# An antibody Fv against a bacterial phosphoribosyl transferase domain

The chemical problem at this site is to cover nonpolar surface while satisfying the charges scattered around it. The target, a bacterial phosphoribosyl transferase domain protein, presents helices carrying both acids and arginines, next to strands and loops with leucine, valine and proline. All structures and outcomes here are model predictions, and experiments might show different effects on binding.

Target sequence: MVSRGGRPDLAGDALRDVHTPTLLIVGGRDELVLELNRQAQAAIPAVCELAVVPGATHLFEEPGTLERAATLARDWFLEHLVNRP

Starting Fv: VH: QVQLQQSGPELVRPGVSVKISCKGSGYTSIGGAMHWVKQSHAESLEWIGVISRDGGFINYNQKFKDKATMTVDISSSTAYLELARLTSEDSAIYYCAREKGYGPWLAYWGQGTLVTVSS VL: DIVMTQTPKFLLVSAGDKVTITCKASQSINSSVTWYQQKPGQSPKLLIYYASSRHTGVPDRFTGSGYGTDFTFTISTVQAEDLAVYFCQQIYEYPFTFGGGTKVEIK

Predicted complex (target, then binder):
């Protein structure tokens, strides 16, 4: 599962039921959302990584930031889907 | 354990190009990008740029965009830095450095490659 | 580009002293600062990221603090093995930029 600029904190107690490997992608300039995603990361029992994209705001409209988010998501899927025997 | 092994020192004449390699092993996560850093002297570190694992994302420091070319070879887990049209100002130690997991902080560093441009 | 102004440039201290190094960013970077140690003849090593988070295996005597533009790195009780050049780096936006370094020597 991959989220970009999301509000996983809004799921509240339901985060404890997330058992799928999860990547949380947040813009480095998006301070409030970053903190809320850090809190959500701590509540998720599955493997959960927080990826911070330097220079990105909430909408990832800055040059290069959407491309970086795409490469992070692709690498995450390769890591968690391709590593099967 | 993560290891970054760089190619050996280079002694070259002005105007020549060099290509530095950085072979990675022991990664616990594939998501980390490779960065390149120049050290001209003990108190001077300069960020050259970053390249993602598959080359799909590249960002150069504008200062180096006409000097440096970063590439990757996925099959060998090797990143490359090519430096063009060398002058004495390019004499430095060049480091590769890798992000830890998916964060942009540089947790793993190669041993450095000394480039000396002789007149 | 964000300029990181690091002070002091040089410290000569005794073992057991407290070392304080500061970095000032030319604009707010929230908590997006890292600190590295480079011992003589070695590559830089990550000590602190996001202003105050200690990298795995880094001793407790190394701490960082700050927010916005003003950041502090501290060695609470310096040891002989802490002889090194210390660098701050902002990771708020590309290009990443380093401070000018602080050489710490132990007398």
């Amino acid at each position: 599962m991959v989220s970009r600029g999301g509000r996983p904190d809004l799921a509240g107690d339901a985060l404890r039921d997330v058992h799928t490997p999860t990547l949380l992608i947040v813009g480095g300039r998006d301070e409030l959302v970053l903190e809320l995603n850090r809190q959500a990361q701590a509540a998720i029992p599955a493997v959960c990584e927080l990826a911070v994209v330097p220079g990105a705001t909430h909408l990832f409209e800055e040059p290069g930031t959407l491309e970086r988010a795409a490469t992070l998501a692709r690498d995450w899927f390769l890591e968690h889907l391709v590593n099967r025997p | 354990q993560v290891q970054l092994q760089q190619s050996g020192p280079e002694l070259v004449r002005p105007g020549v190009s060099v290509k530095i390699s950085c072979k990675g092993s022991g990664y616990t996560s594939i998501g980390g990008a490779m960065h390149w850093v120049k050290q001209s002297h003990a108190e001077s570190l300069e960020w050259i740029g970053v390249i993602s694992r598959d080359g799909g994302f590249i960002n150069y420091n504008q200062k180096f965009k006409d000097k440096a070319t970063m590439t990757v070879d996925i099959s060998s887990s090797t990143a490359y830095l090519e430096l063009a049209r060398l002058t004495s100002e390019d004499s430095a130690i060049y480091y590769c450095a890798r992000e830890k997991g998916y964060g942009p902080w540089l947790a793993y560093w190669g041993q450095g490659t000394l480039v000396t441009v002789s007149s | 580009d964000i300029v990181m102004t690091q002070t002091p440039k040089f410290l000569l201290v005794s073992a057991g002293d407290k070392v304080t190094i500061t970095c000032k960013a030319s604009q707010s970077i929230n908590s997006s600062v890292t600190w590295y140690q480079q011992k003589p003849g070695q590559s830089p090593k990550l000590l602190i990221y996001y202003a105050s988070s200690r990298h795995t295996g880094v001793p407790d005597r190394f701490t960082g603090s700050g927010y916005g533009t003003d950041f502090t790195f501290t060695i609470s009780t310096v040891q002989a093995e802490d002889l090194a050049v210390y660098f701050c780096q902002q990771i708020y936006e590309y290009p990443f930029t380093f401070g000018g370094g602080t050489k710490v020597e132990i007398k």

Numbering is sequential along each chain. Antibody residues are marked VH or VL; unmarked residues belong to the target. Each step is compared with the parent, the best design so far.

## Step 1: VL Y to F at position 92

Replacing Y with F in CDR-L3 leaves predicted binding about level. Either ring lies against R29 and allows the main-chain hydrogen bond to G55, so the hydroxyl appears dispensable. VL N30 loses its contact with E31. The parent stays.

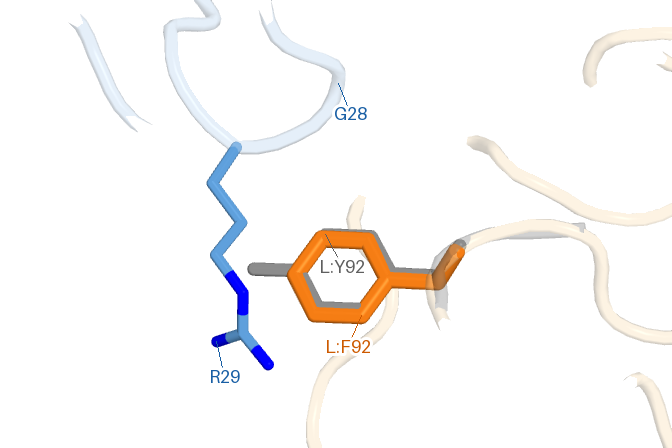
VL Y to F at position 92 near target G28 and R29, with the old side chain gray, the new one orange and target residues blue. Here and below, any dashes link polar atoms that lie close in one sampled model; the text counts only contacts that most of the models share.

## Step 2: VH F to Y at position 57

This CDR-H2 replacement makes no real difference to the score. Phenylalanine rests on G64, E67, R68 and T71; tyrosine keeps all but T71. The hydroxyl finds no hydrogen-bond partner on the target, and the parent is retained.

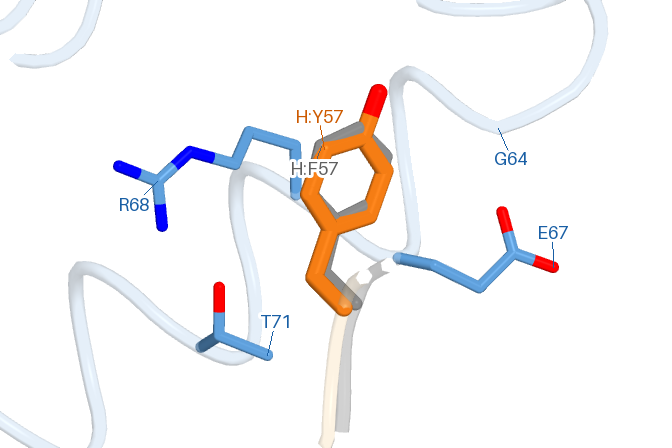
VH F to Y at position 57 beside target G64, E67, R68 and T71.

## Step 3: VL Y to L at position 94

With leucine at this CDR-L3 position, the variant is an equivalent predicted binder. Tyrosine packs against P54, whereas leucine only grazes it, so close ring-to-proline packing here seems optional. The replacement is not kept.

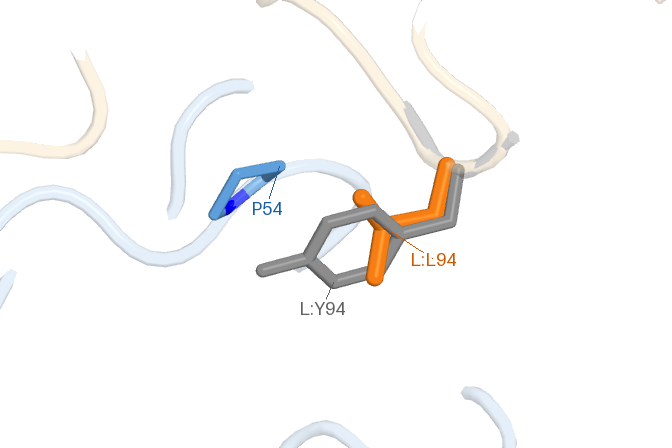
VL Y to L at position 94 next to target P54.

## Step 4: VH I to K at position 30, VH Y to R at 102, VL Y to L at 94

The combination is inferior by the score and is dropped. In CDR-H1, VH K30 preserves isoleucine's packing on D75, L78 and E79 and its backbone hydrogen bond to E79. In CDR-H3, VH R102 still lies against L23, A51, L72 and W76, but trades tyrosine's hydrogen bonds to E79 and the W76 backbone for salt bridges with E49 and E79. VL L94 has no stable contact.

Since that leucine is tolerated alone, suspicion falls on the VH replacements. Salt bridges may not repay the cost of burying charge against nonpolar surface.

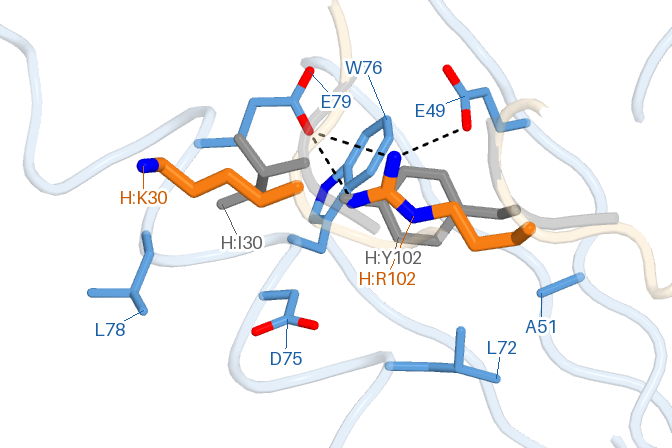
VH Y to R at position 102 and I to K at 30, with target E49, A51, L72, D75, W76, L78 and E79.

## Step 5: VH S to T at position 29

Threonine in CDR-H1 scores much as the parent does. Serine's hydrogen bond to E79 gives way to simple packing, and VH Y102 loses its bond to the W76 backbone. Neither bond looks decisive, and serine remains.

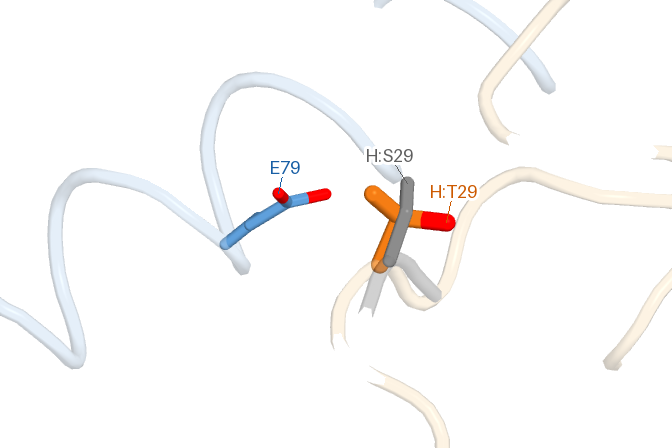
VH S to T at position 29 beside target E79.

## Step 6: VH S to G at position 29

Glycine is neither a better nor a poorer predicted binder. The hydrogen bond disappears, leaving only a glancing contact with E79. That bond may be worth little because water can satisfy the same groups. The parent is unchanged.

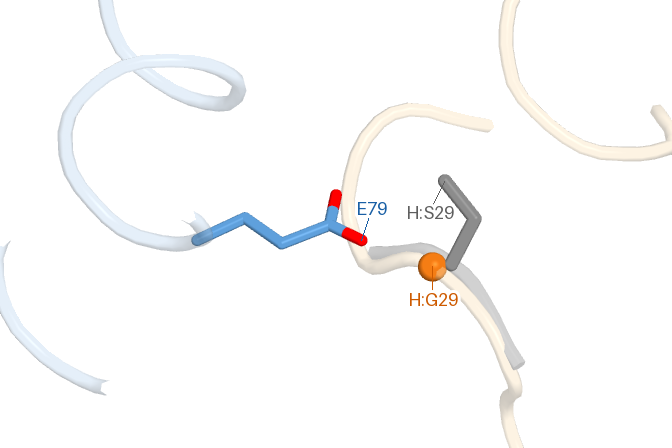
VH S to G at position 29 beside target E79.

## Step 7: VH D to G at position 54

This CDR-H2 replacement gives a poorer predicted binder. Aspartate pairs with R74, despite sitting near the like charge of D75. Glycine makes no lasting contact, and the neighboring salt bridge from VH R53 to D75 also goes. The paired charges, and perhaps a less flexible loop, seem to outweigh the repulsion. Aspartate stays.

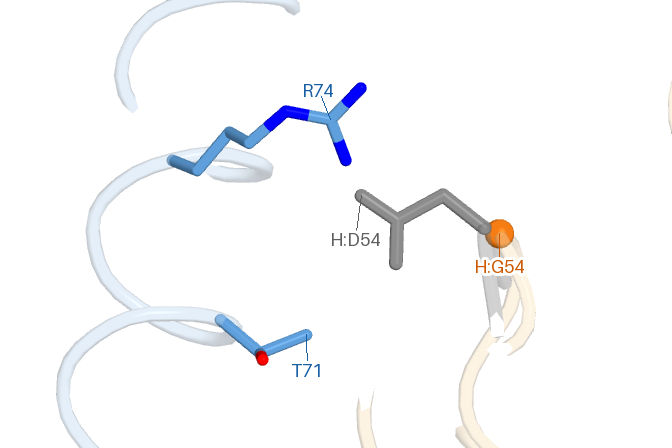
VH D to G at position 54 near target T71 and R74.

## Step 8: VH R to K at position 53, VH F to Y at 57, VL N to R at 30

Together these are far inferior by the score. In the parent, VH R53 pairs with D75, VH F57 lies on the helix around R68, and VL N30 in CDR-L1 touches E31. The variant cannot be placed reliably, so its contacts are unknown. Tyrosine alone is tolerated, which points toward the lysine, the new arginine or the combination. None is carried forward.

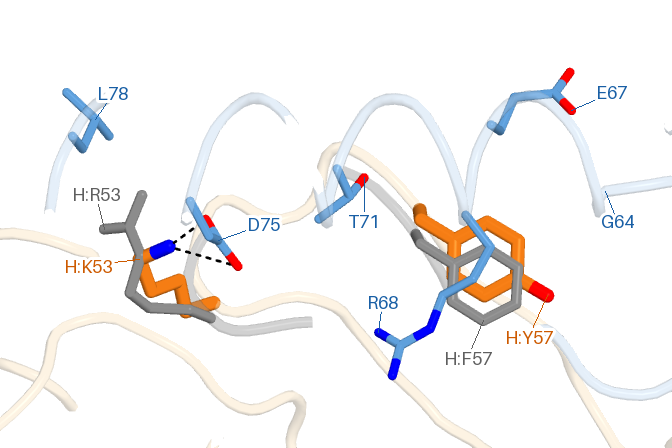
VH F to Y at position 57 and R to K at 53, with target G64, E67, R68, T71, D75 and L78.

## Step 9: VH A to T at position 33, VH Y to D at 102, VL Y to F at 92

This variant is a much poorer predicted binder and is discarded. It has no trustworthy bound arrangement. In the parent, VH A33 in CDR-H1 only brushes R68, while the VL replacement is harmless alone. Aspartate at VH 102 is a plausible culprit, removing a ring from nonpolar surface and bringing negative charge toward E49 and E79, but an effect of the threonine cannot be excluded.

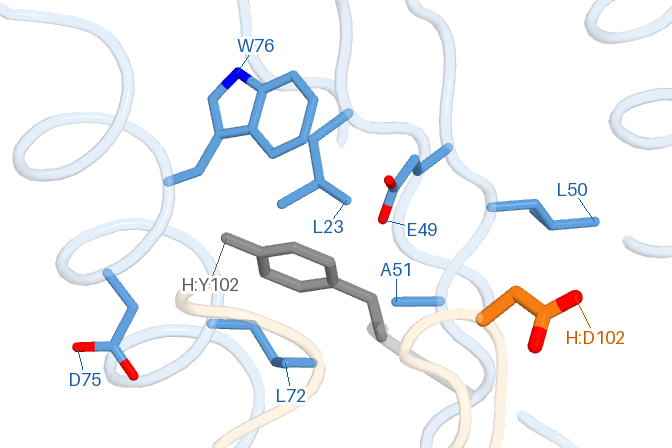
VH Y to D at position 102, with target L23, E49, L50, A51, L72, D75 and W76.

## Step 10: VL Y to T at position 94

Threonine here is markedly inferior by the score, and tyrosine stays. No dependable complex emerges. Weaker packing on P54 cannot by itself explain this, because leucine gives up most of that contact without penalty. A small, polar, β-branched residue may instead disturb CDR-L3.

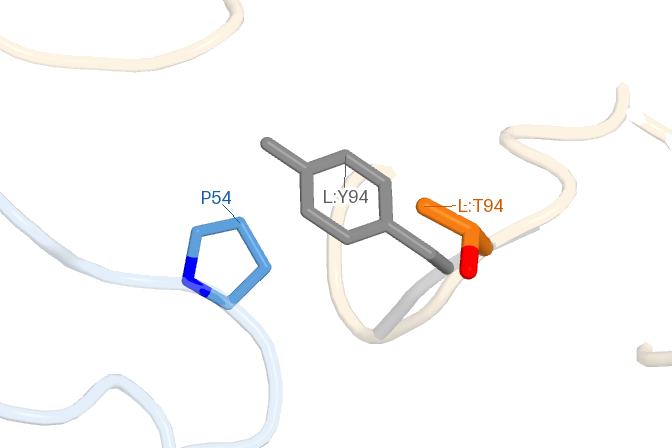
VL Y to T at position 94 next to target P54.

## Step 11: VH G to S at position 31

Serine in CDR-H1 makes a better predicted binder, which becomes the parent. Glycine only skims R68, L72, D75 and E79; serine packs against D75 and hydrogen-bonds to it. A small hydroxyl side chain suits a nearby carboxylate, which probably accounts for the gain, even though VH I30 loses its backbone bond to E79.

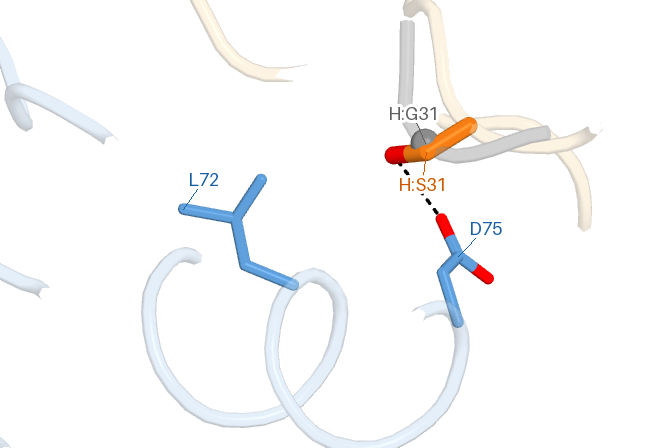
VH G to S at position 31 near target L72 and D75.

## Step 12: VL I to F at position 91

The score is essentially unmoved by this CDR-L3 replacement. Like isoleucine, the larger ring scarcely reaches P54. Elsewhere, VL N30 gains a hydrogen bond to the G28 backbone, while VL Y50 comes off V52. Isoleucine is retained.

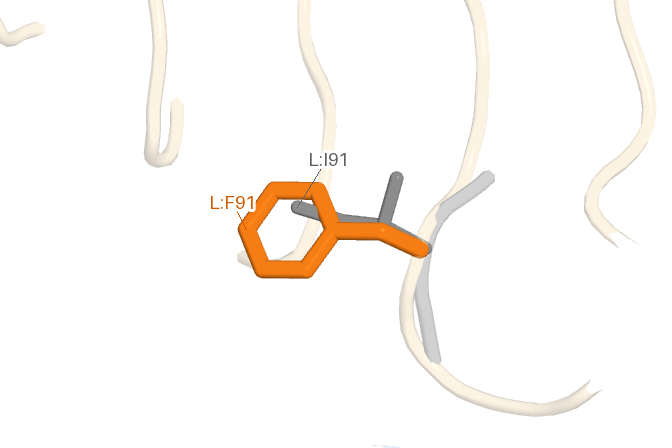
VL I to F at position 91, with no target residue close enough to be drawn.

## Step 13: VH F to Q at position 57

Glutamine gives a far poorer predicted binder and is not kept. The parent's ring covers G64, E67 and R68, whereas the variant has no convincing placement. Since tyrosine is tolerated, the position seems to need a flat aromatic face against these long side chains, which a flexible amide cannot supply.

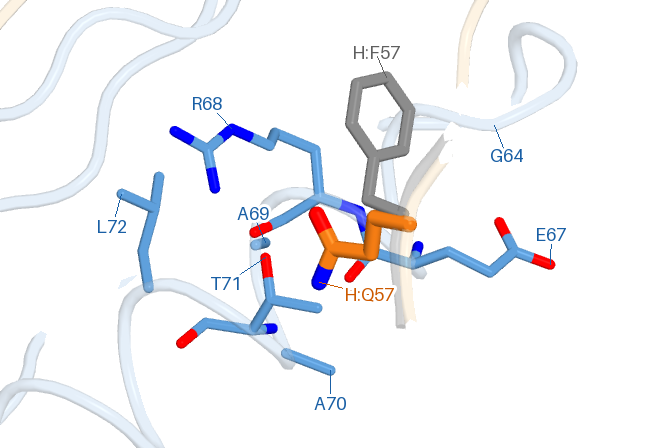
VH F to Q at position 57, laid onto the parent's pose, with target G64, E67, R68, A69, A70, T71 and L72.

## Step 14: VL S to D at position 31

This CDR-L1 variant is superior by the score and takes over as parent. Serine has no consistent partner, but aspartate forms a salt bridge with helical R38, and VL N30 gains a hydrogen bond to the G28 backbone. That bond also appears in step 12 without net benefit, making the charge pair the likelier cause.

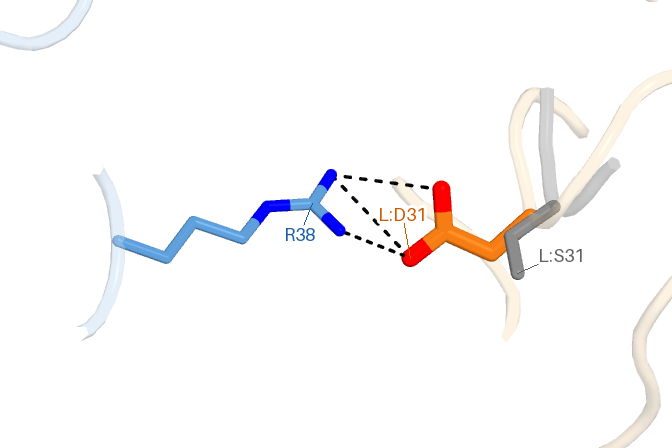
VL S to D at position 31 beside target R38.

## Step 15: VH G to S at position 103, VL N to F at 30, VL Y to F at 92

These replacements together yield a better predicted binder, and all are carried forward. VH S103 in CDR-H3 just reaches L50, where glycine has no regular contact. VL F30 gives up asparagine's bond to G28 but packs on R29 as well as E31. VL F92 keeps tyrosine's R29 packing and main-chain bond to G55. Additional aromatic contact with R29 is a reasonable explanation, although no replacement can be credited individually.

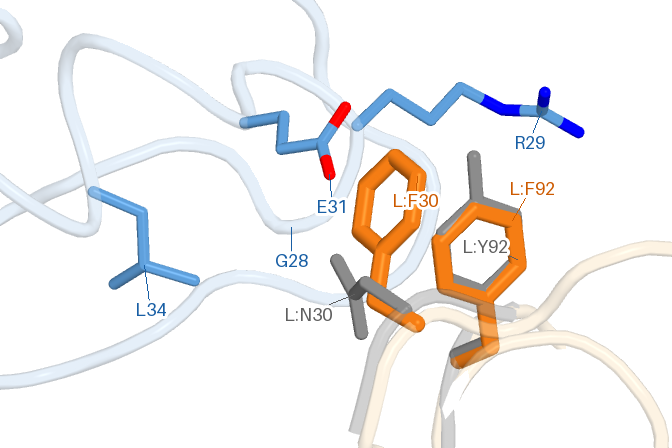
VL Y to F at position 92 and N to F at 30, with target G28, R29, E31 and L34.

## Step 16: VL F to Y at position 30

Tyrosine is on a par with the parent as a predicted binder. It keeps the packing on R29 and E31 and adds a hydrogen bond to the R29 backbone, perhaps only replacing one made by water. Phenylalanine stays.

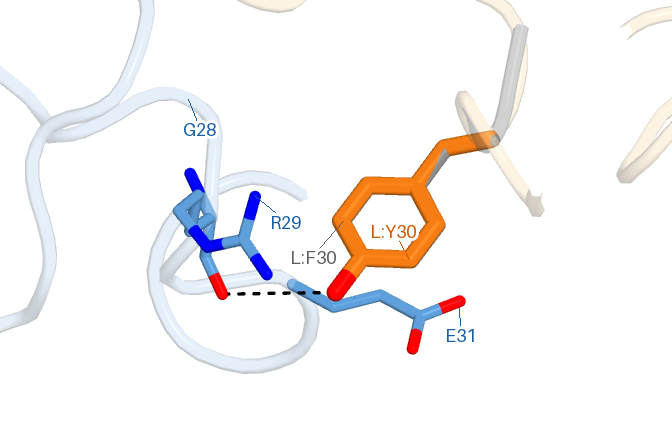
VL F to Y at position 30 near target G28, R29 and E31.

## What this target asks of a binder

The best design comes from step 15 and is a far better predicted binder than the start, with a confidently modelled interface. It carries VH S31 and S103, and VL F30, D31 and F92.

Final Fv: VH: QVQLQQSGPELVRPGVSVKISCKGSGYTSISGAMHWVKQSHAESLEWIGVISRDGGFINYNQKFKDKATMTVDISSSTAYLELARLTSEDSAIYYCAREKGYSPWLAYWGQGTLVTVSS VL: DIVMTQTPKFLLVSAGDKVTITCKASQSIFDSVTWYQQKPGQSPKLLIYYASSRHTGVPDRFTGSGYGTDFTFTISTVQAEDLAVYFCQQIFEYPFTFGGGTKVEIK

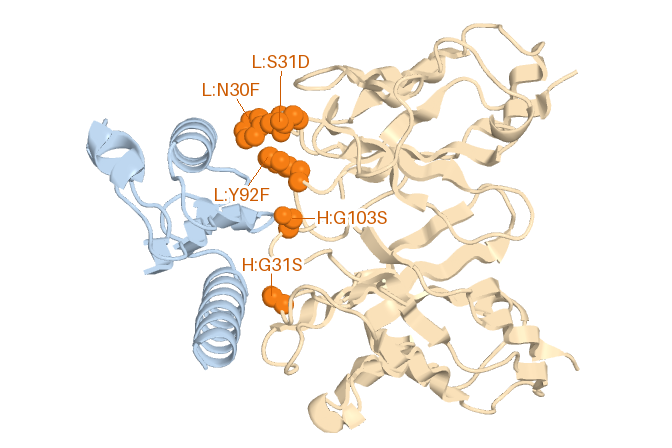
The final complex, with the target pale blue, the binder pale orange and side chains that differ from the start as orange spheres.

The predictions favor aromatic rings on the packing surfaces: F or Y at VH 57 against G64 and R68, and at VL 30 and 92 against R29. They also favor keeping VH Y102 against L23, L72 and W76, although it is only ever replaced in combination.

Around these rings, the models favor matched polar partners: VH S31 at D75, VH D54 at R74 and VL D31 at R38. The final interface also pairs VH R53 with D75, VH E99 with R68 and VL E93 with R29, contributions that no step isolates. P54 is covered by VL F96 and VL Y94, where leucine is also tolerated.

The predictions argue against glycine at VH 54, glutamine at VH 57, threonine at VL 94 and, less certainly, a charge at VH 102. VH 29 accepts each small residue tried, and a hydrogen bond gained or lost need not change predicted binding.